A helical minibinder for a putative pre-16S rRNA nuclease

We start with an 86-residue helical minibinder that lies against strands and loops of its target, a putative pre-16S rRNA nuclease from Gammaproteobacteria. Every structure here is a prediction, and every effect on binding is a computed judgment of the modelled interface, with nothing measured.

The target sequence is: MSDTYLGFDAGAKRLGIAVGEAITGHARALSVLDCDQGIPDWPALESLIREWRPRALIVGIPRHADGSASHSTRLAERFAGELARRTGCSVHRIDEHLSSHEARSELRGRGHPAKVIDAEAARIILETWLSEQSP

The starting design is: MSKLEERLEMYKKLGFSPEILELAFKIIRESFKRALKLEGEERKRRIEFLKDQYEFLRKKADKKKNLPEKLKELIEELEKGFEKVR

Predicted complex (target, then binder):
């Protein structure tokens, strides 16, 4: 069984991807795929998943501050459903944390490109999930 | 509960003891041996990932005093291994 996990930041224009190990709880940004209205290049994504053979897939779910669903919420949920159906992998959802939002703001304020921001968001999503895994 | 979930809980509660570090470095060593059998871009990506994991663990190990000799030898083995794949 693989100790490797993949994390995802699914957006309308881009899909951020991170990879991490359970034993270390440490993740890194892996890549970013272009999306068309939330639809990624599925052959490319499926190939990447086959390469890494992750134990499970983690999808960040953004919401409005009051907990209500946004357009981004619906895109992320649709992506998570498609991901499970296409890959047959276990897919876990995690609420996108304030720390992910703060990291995005910090990187944007320093002039980092959108792809760097999206990849870093995916890393934070995955590390947060890995840190919260406990009975 | 999976073996994975047990490892994560131990990490959260105990931090990086010499025993946990040894386990983690051994996992990286096994993964590195498998990665050397890969080719092309997949090999590069897997080795880059493993190097990142190794460096993270190395920072944790560097904070420890009086590491077991067996663990020091494992770290040295991995350091030499990563240097050879450049």
């Amino acid at each position: 069984m693989s100790d490797t996990y993949l994390g995802f930041d699914a957006g309308a224009k881009r899909l951020g991807i991170a990879v991490g190990e359970a034993i270390t709880g440490h993740a890194r940004a892996l890549s970013v795929l272009d999306c068309d209205q939330g639809i990624p290049d599925w052959p490319a994504l499926e190939s990447l998943i086959r390469e890494w053979r992750p134990r499970a897939l983690i999808v960040g779910i953004p919401r409005h501050a009051d907990g209500s669903a946004s357009h981004s919420t619906r895109l992320a949920e649709r992506f998570a459903g498609e991901l499970a159906r296409r890959t047959g992998c276990s897919v876990h959802r995690i609420d996108e944390h304030l720390s992910s939002h703060e990291a995005r703001s910090e990187l944007r304020g320093r002039g980092h490109p959108a792809k760097v921001i999206d990849a870093e968001a995916a890393r934070i999503i995955l590390e947060t999930w890995l840190s919260e895994q406990s009975p | 509960m999976s073996k994975l979930e047990e490892r994560l809980e131990m990490y959260k509660k105990l931090g990086f003891s010499p025993e946990i570090l040894e386990l983690a470095f051994k996992i990286i060593r096994e993964s590195f041996k498998r990665a050397l059998k890969l080719e092309g871009e997949e090999r590069k990506r897997r080795i880059e990932f493993l190097k990142d994991q190794y460096e993270f663990l190395r920072k944790k190990a560097d904070k420890k005093k009086n590491l077991p000799e067996k663990l020091k030898e494992l770290i040295e083995e991995l350091e030499k291994g990563f240097e050879k794949v450049r």

The binder's third helix makes the broadest contact. Its Phe49 rests against Val19, Gly20, Glu21, Arg28 and Trp52 of the target. On one side, the binder's Arg45 and Arg46 engage the target's Glu51. On the other, its Asp52, Gln53, Phe56 and Leu57 gather around the target's Thr24 and His26. The second helix covers the target's Ile23, and the first reaches the target's Asp3, Ala22 and Ser131. Each new design makes substitutions in the best binder so far, which we call the parent.

The first design has histidine in place of Arg45 and glutamine in place of Glu48, and it is predicted to bind far worse. In the parent, Arg45 forms a salt bridge with the target's Glu51, while Glu48 grazes the target's Arg28. The variant cannot be placed reliably on the target. Histidine is shorter than arginine and mostly neutral, and glutamine is uncharged, so lost charge pairing is a plausible cause.

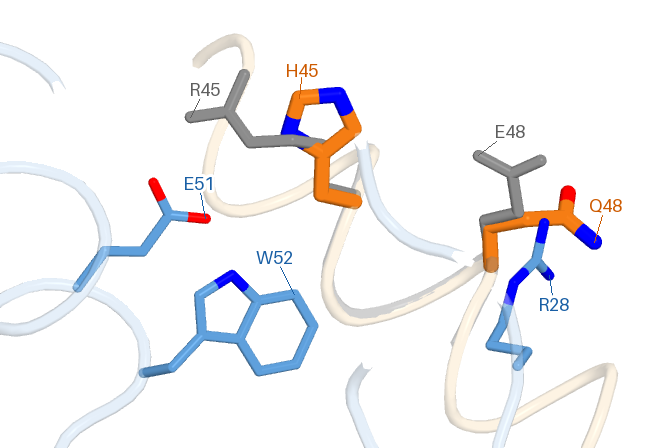
Histidine in place of Arg45 and glutamine in place of Glu48 are overlaid on the parent's pose near the target's Arg28, Glu51 and Trp52, with old side chains gray, new ones orange and target residues blue. Dashes in these pictures mark polar contacts in a single prediction; a bond that most other predictions lack is treated as absent in the text.

With glutamate in place of Leu38 and tyrosine in place of Phe56, the next design ranks lower. Position 38, in a loop, stays clear of the target with either side chain. Tyr56 meets the target's Thr24 and His26 just as phenylalanine does, although the binder settles differently. The added hydroxyl may be awkward to bury, but the contacts themselves do not explain the decline.

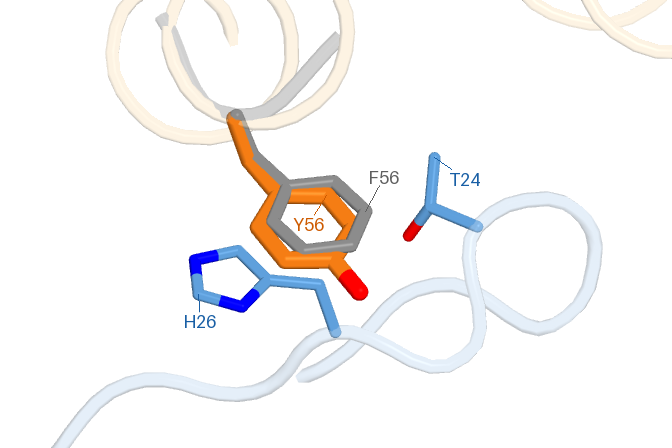
Tyrosine in place of Phe56 is shown beside the target's Thr24 and His26.

Now take methionine in place of Arg45 and glutamine in place of Asp52. Predicted affinity decreases sharply, and the model finds no convincing complex. Methionine is long but has no charge to offer the target's Glu51. In the parent, Asp52 hydrogen-bonds to the target's His26 and lies against Arg28, a setting that should suit a short acid. Either loss could be responsible.

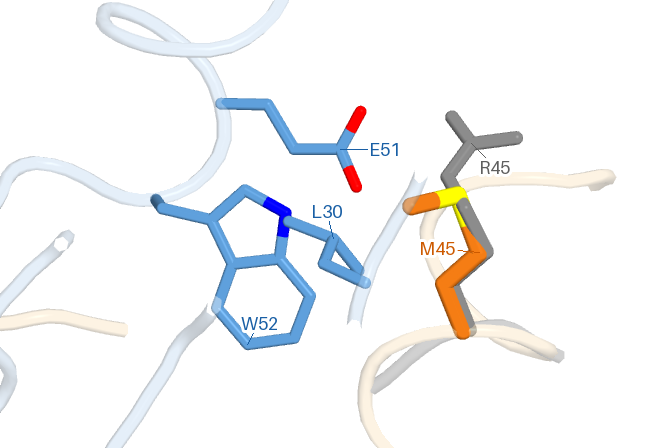
Methionine in place of Arg45 is overlaid on the parent's pose near the target's Leu30, Glu51 and Trp52.

Lysine in place of Glu6, together with leucine in place of Glu79, gives a design that outperforms the parent in silico. These positions, in the first and fourth helices, have no lasting contact with the target before or after, so no direct interaction explains the gain. The binder does move, and removing two negative charges may alter how its helices settle. This design becomes the parent, and its first helix now lies toward the target's Ser99 and Ala103.

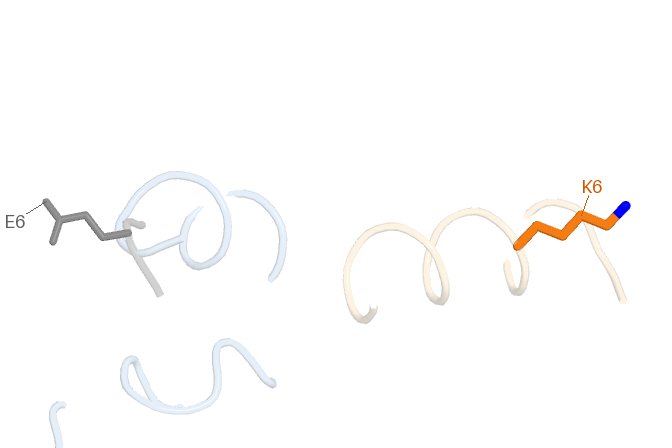
Lysine in place of Glu6 is shown with the old binder overlaid on the new pose and no target residue near enough to draw.

In the second helix, we next have tryptophan in place of Ala24 and leucine in place of Ile27. This is expected to be a much weaker binder. Both original residues lie against the target's Ile23, and Ile27 also reaches the target's Ser2. After the substitutions, the binder's position is uncertain. A likely reading is that tryptophan crowds a space that suits alanine, though leucine's different branching could also matter.

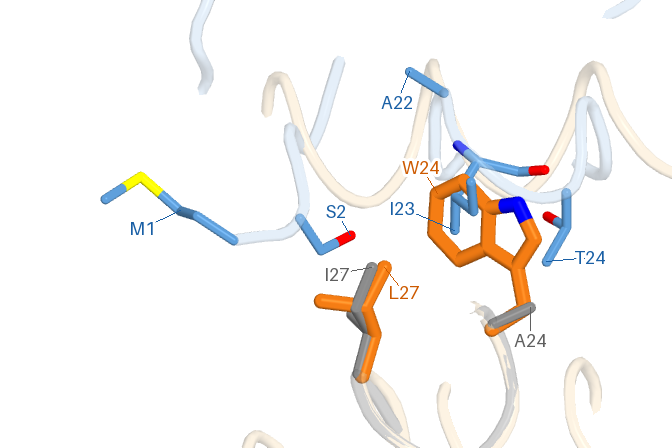
Tryptophan in place of Ala24 and leucine in place of Ile27 are overlaid on the parent's pose near the target's Ser2, Ala22 and Ile23.

A design with valine in place of Arg7 and tyrosine in place of Phe56 ranks far lower. In this parent, Arg7 extends from the first helix to the target's Ser99, and Phe56 covers the target's Thr24 and His26. The variant has no dependable binding mode. Valine lacks arginine's reach and is less comfortable in a helix. Tyrosine at 56 has now appeared in two poorer designs, each time with another substitution.

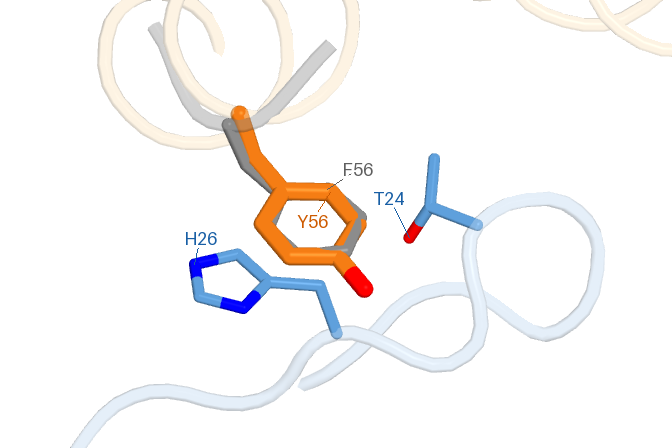
Tyrosine in place of Phe56 is shown with the target's Thr24 and His26.

What about glutamate in place of Asp52 and isoleucine in place of Gln53? The design is predicted to bind much worse, and its docking is unresolved. The parent's Gln53 lies against the target's Glu21 and hydrogen-bonds to Thr24 and the backbone of His26. An isoleucine side chain cannot make those bonds. Glutamate keeps the charge at 52, but its extra carbon may disturb the neighboring hydrogen bond to His26.

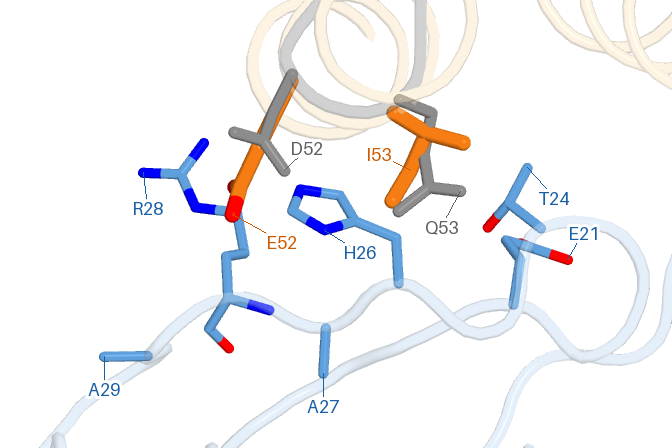
Glutamate in place of Asp52 and isoleucine in place of Gln53 are overlaid on the parent's pose near the target's Glu21, Thr24, His26 and Arg28.

The next design carries tyrosine in place of Arg45 and leucine in place of Phe49, and it underperforms heavily in silico. No trustworthy arrangement of the two proteins emerges. Tyrosine cannot form the salt bridge with the target's Glu51. Leucine is still hydrophobic, but it probably covers less than a flat ring does of the surface between the target's Val19, Gly20, Arg28 and Trp52.

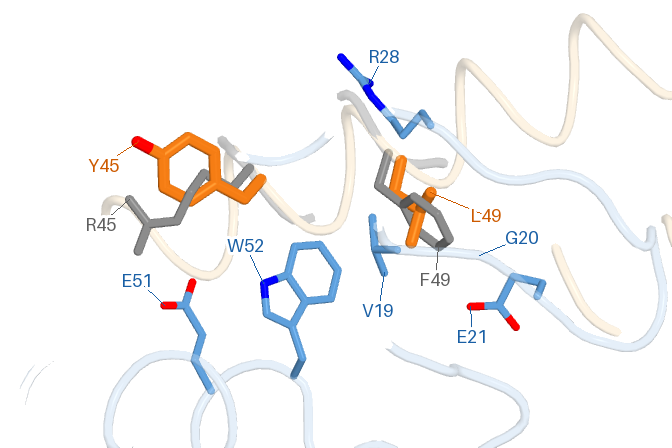
Tyrosine in place of Arg45 and leucine in place of Phe49 are shown among the target's Val19, Gly20, Glu21, Arg28, Glu51 and Trp52.

With lysine in place of Ser2 and lysine in place of Leu8, predicted affinity is essentially unchanged. Position 2, in the opening loop, does not engage the target in either design. Leu8, in the first helix, only brushes the target's Arg123 and Glu127, and Lys8 loses that touch as the binder repositions. These residues seem to contribute little in this parent, which we keep.

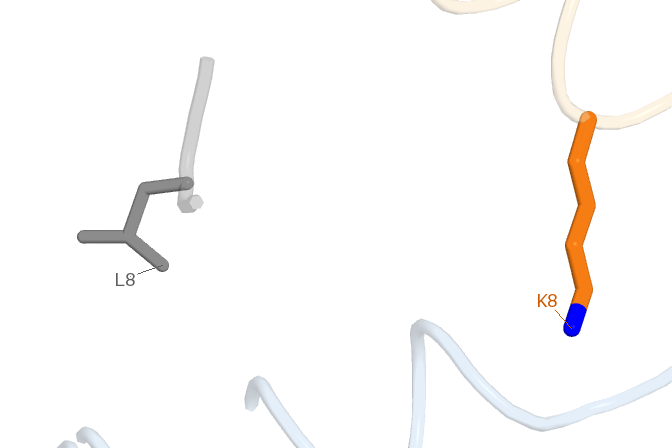
Lysine in place of Leu8 is shown with the old binder overlaid on the new pose and no target residue within drawing range.

Also in the first helix, tryptophan in place of Leu4 and leucine in place of Lys12 give a design expected to be a weaker binder. Leu4 touches the target's Ala103, whereas the larger Trp4 spreads over Ser99, Glu102 and Ile124. Lys12 skims the target's His26 and Glu127, and Leu12 only skims Gly25. The broader contact does not yield a better design, perhaps because the ring meets partly polar surface or because a useful charge is gone.

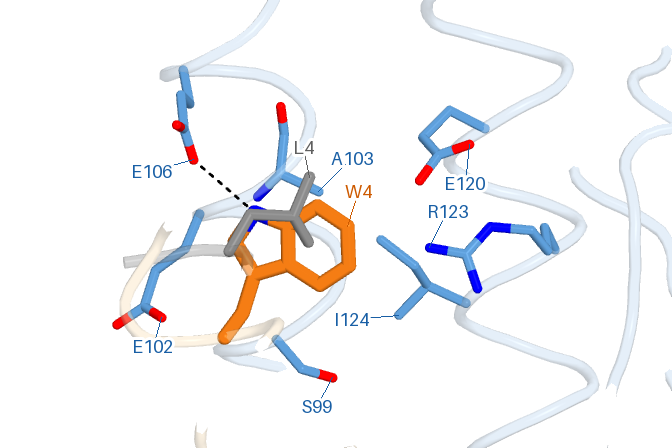
Tryptophan in place of Leu4 is shown near the target's Ser99, Glu102, Ala103 and Ile124, with the old binder overlaid on the new pose.

Now consider glycine in place of Ile20 and lysine in place of Glu30, both in the second helix. Predicted affinity increases greatly. Position 20 stays off the target, and Lys30 gains only a faint touch on the target's Met1. The larger change is in how the binder sits. Its Arg7 recovers the salt bridge to the target's Asp3, despite coming near the positive Arg55 of the target, and its Tyr11 gains a hydrogen bond to Asp3. Removing bulk at 20 or reversing the charge at 30 may let the first helix settle there, but we cannot separate the two. Both go forward in the new parent.

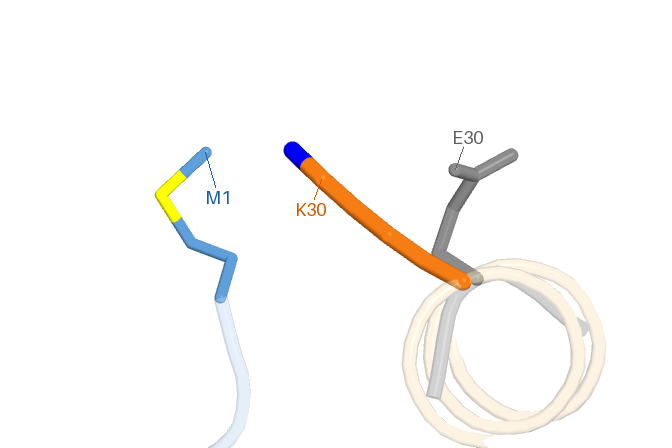
Lysine in place of Glu30 is shown near the target's Met1.

From here, isoleucine in place of Tyr11 with lysine in place of Arg45 ranks far lower. Lys45 preserves the salt bridge to the target's Glu51. Ile11 still touches the target's Ile23, but gives up the contact with Ala22 and the hydrogen bond to Asp3. Elsewhere, the binder's Leu8 picks up Ala22 and its Ile27 loses the target's Ser2. The contacts point toward the missing tyrosine, although lysine may also be a poorer partner than arginine.

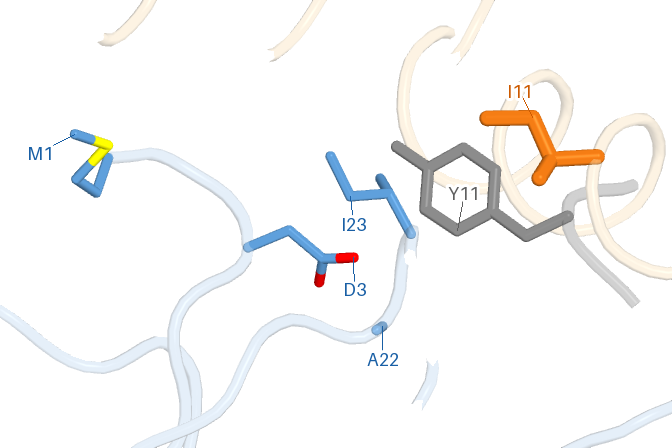
Isoleucine in place of Tyr11 is shown near the target's Met1, Asp3, Ala22 and Ile23.

Threonine in place of Glu48 and leucine in place of Phe56 produce a design predicted to bind far worse. In this parent, Glu48 forms a salt bridge with the target's Arg28, which short, neutral threonine cannot supply. Leucine would offer the target's Thr24 and His26 less surface than the ring does. Both explanations are inferences, since the variant's placement is too uncertain to read.

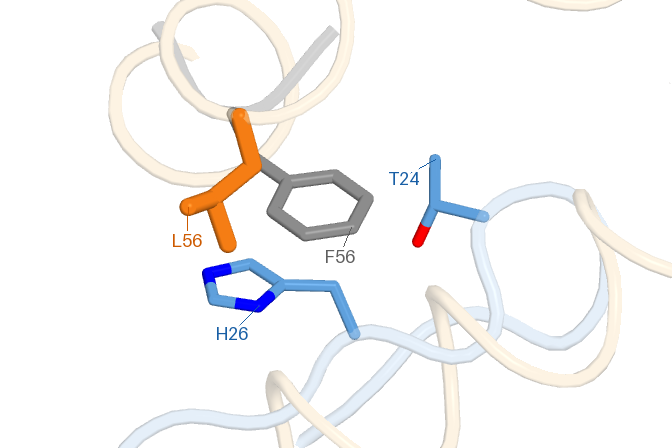
Leucine in place of Phe56 is overlaid on the parent's pose beside the target's Thr24 and His26.

When we put methionine in place of Glu9 and arginine in place of Phe16, predicted affinity decreases steeply. Position 9, in the first helix, touches the target's Pro135 either way. Phe16, in the following loop, lightly meets the target's Thr24, and arginine loses that contact, while the binder's Leu4 gains the target's Tyr5, His92 and Trp129. These changes hardly explain so large a drop. Phe16 may help hold the binder's own helices together.

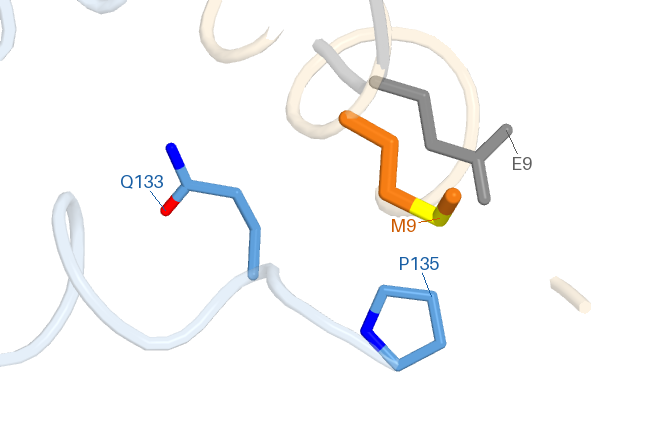
Methionine in place of Glu9 is shown near the target's Gln133 and Pro135.

Another design pairs methionine in place of Glu9 with leucine in place of Phe56, and it too underperforms by a wide margin in silico. The parent's contacts, from Glu9 to the target's Pro135 and from Phe56 to Thr24 and His26, give way to an ill-defined complex. Losing the ring is again a reasonable suspect, but both substitutions have appeared in other poor designs and neither is tested alone.

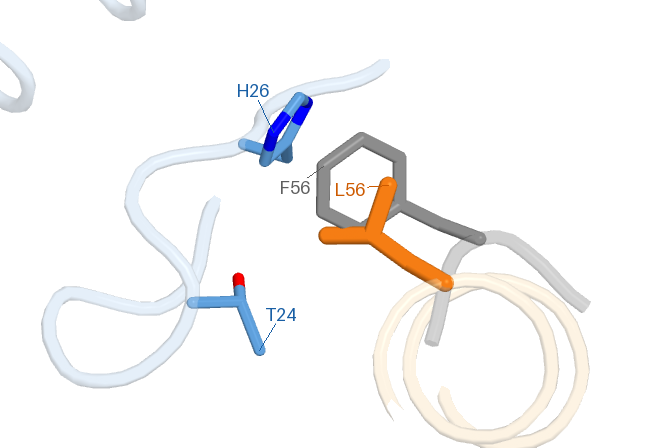
Leucine in place of Phe56 is shown next to the target's Thr24 and His26.

With tryptophan in place of Leu4 and histidine in place of Gln53, we get a design expected to be a far weaker binder. The model cannot settle where it belongs. The parent's Leu4 only grazes the target's Asp3 and Tyr5, while Gln53 hydrogen-bonds to Thr24 and the His26 backbone. Histidine is polar, but its rigid ring may not reproduce the geometry of the amide, and the bulk at position 4 may add to the trouble.

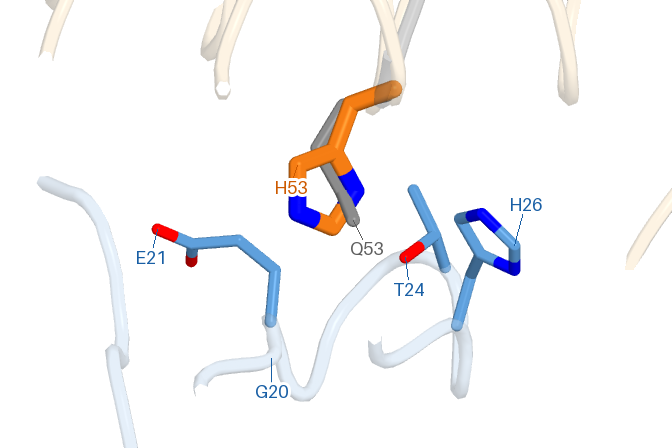
Histidine in place of Gln53 is overlaid on the parent's pose among the target's Gly20, Glu21, Thr24 and His26.

The best design overall has lysine in place of Glu6, glycine in place of Ile20, lysine in place of Glu30 and leucine in place of Glu79. It ranks far higher than the start, and its interface is predicted with confidence.

Its sequence is: MSKLEKRLEMYKKLGFSPEGLELAFKIIRKSFKRALKLEGEERKRRIEFLKDQYEFLRKKADKKKNLPEKLKELIEELLKGFEKVR

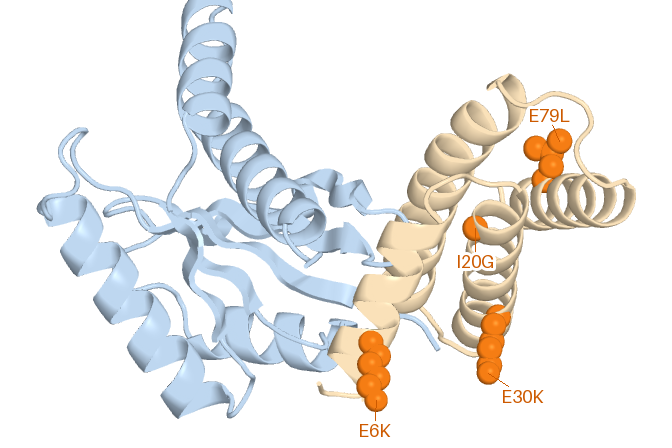
The whole final complex shows the target in pale blue, the binder in pale orange and the side chains that differ from the start as orange spheres.

So what does this target want? Substitutions came in pairs, so preferences at single positions remain inferences. The predictions favor an intact third helix, with phenylalanine at 49 over the target's strands and Trp52, and at 56 against its Thr24 and His26. Around these rings they favor arginine at 45 for the target's Glu51, glutamate at 48 for Arg28, aspartate at 52 for His26, and glutamine at 53 for Thr24 and the His26 backbone.

Beside that helix, they favor a small residue at 24 and isoleucine at 27 against the target's Ile23, with arginine at 7 and tyrosine at 11 reaching its Asp3. They weigh against removing the paired charges, shrinking the aromatic rings, reshaping the hydrogen-bonding side chains, or putting tryptophan at 4 or 24. The predicted gains come from positions with little or no target contact, apparently by changing how the binder sits while leaving the interface residues of the third helix in place.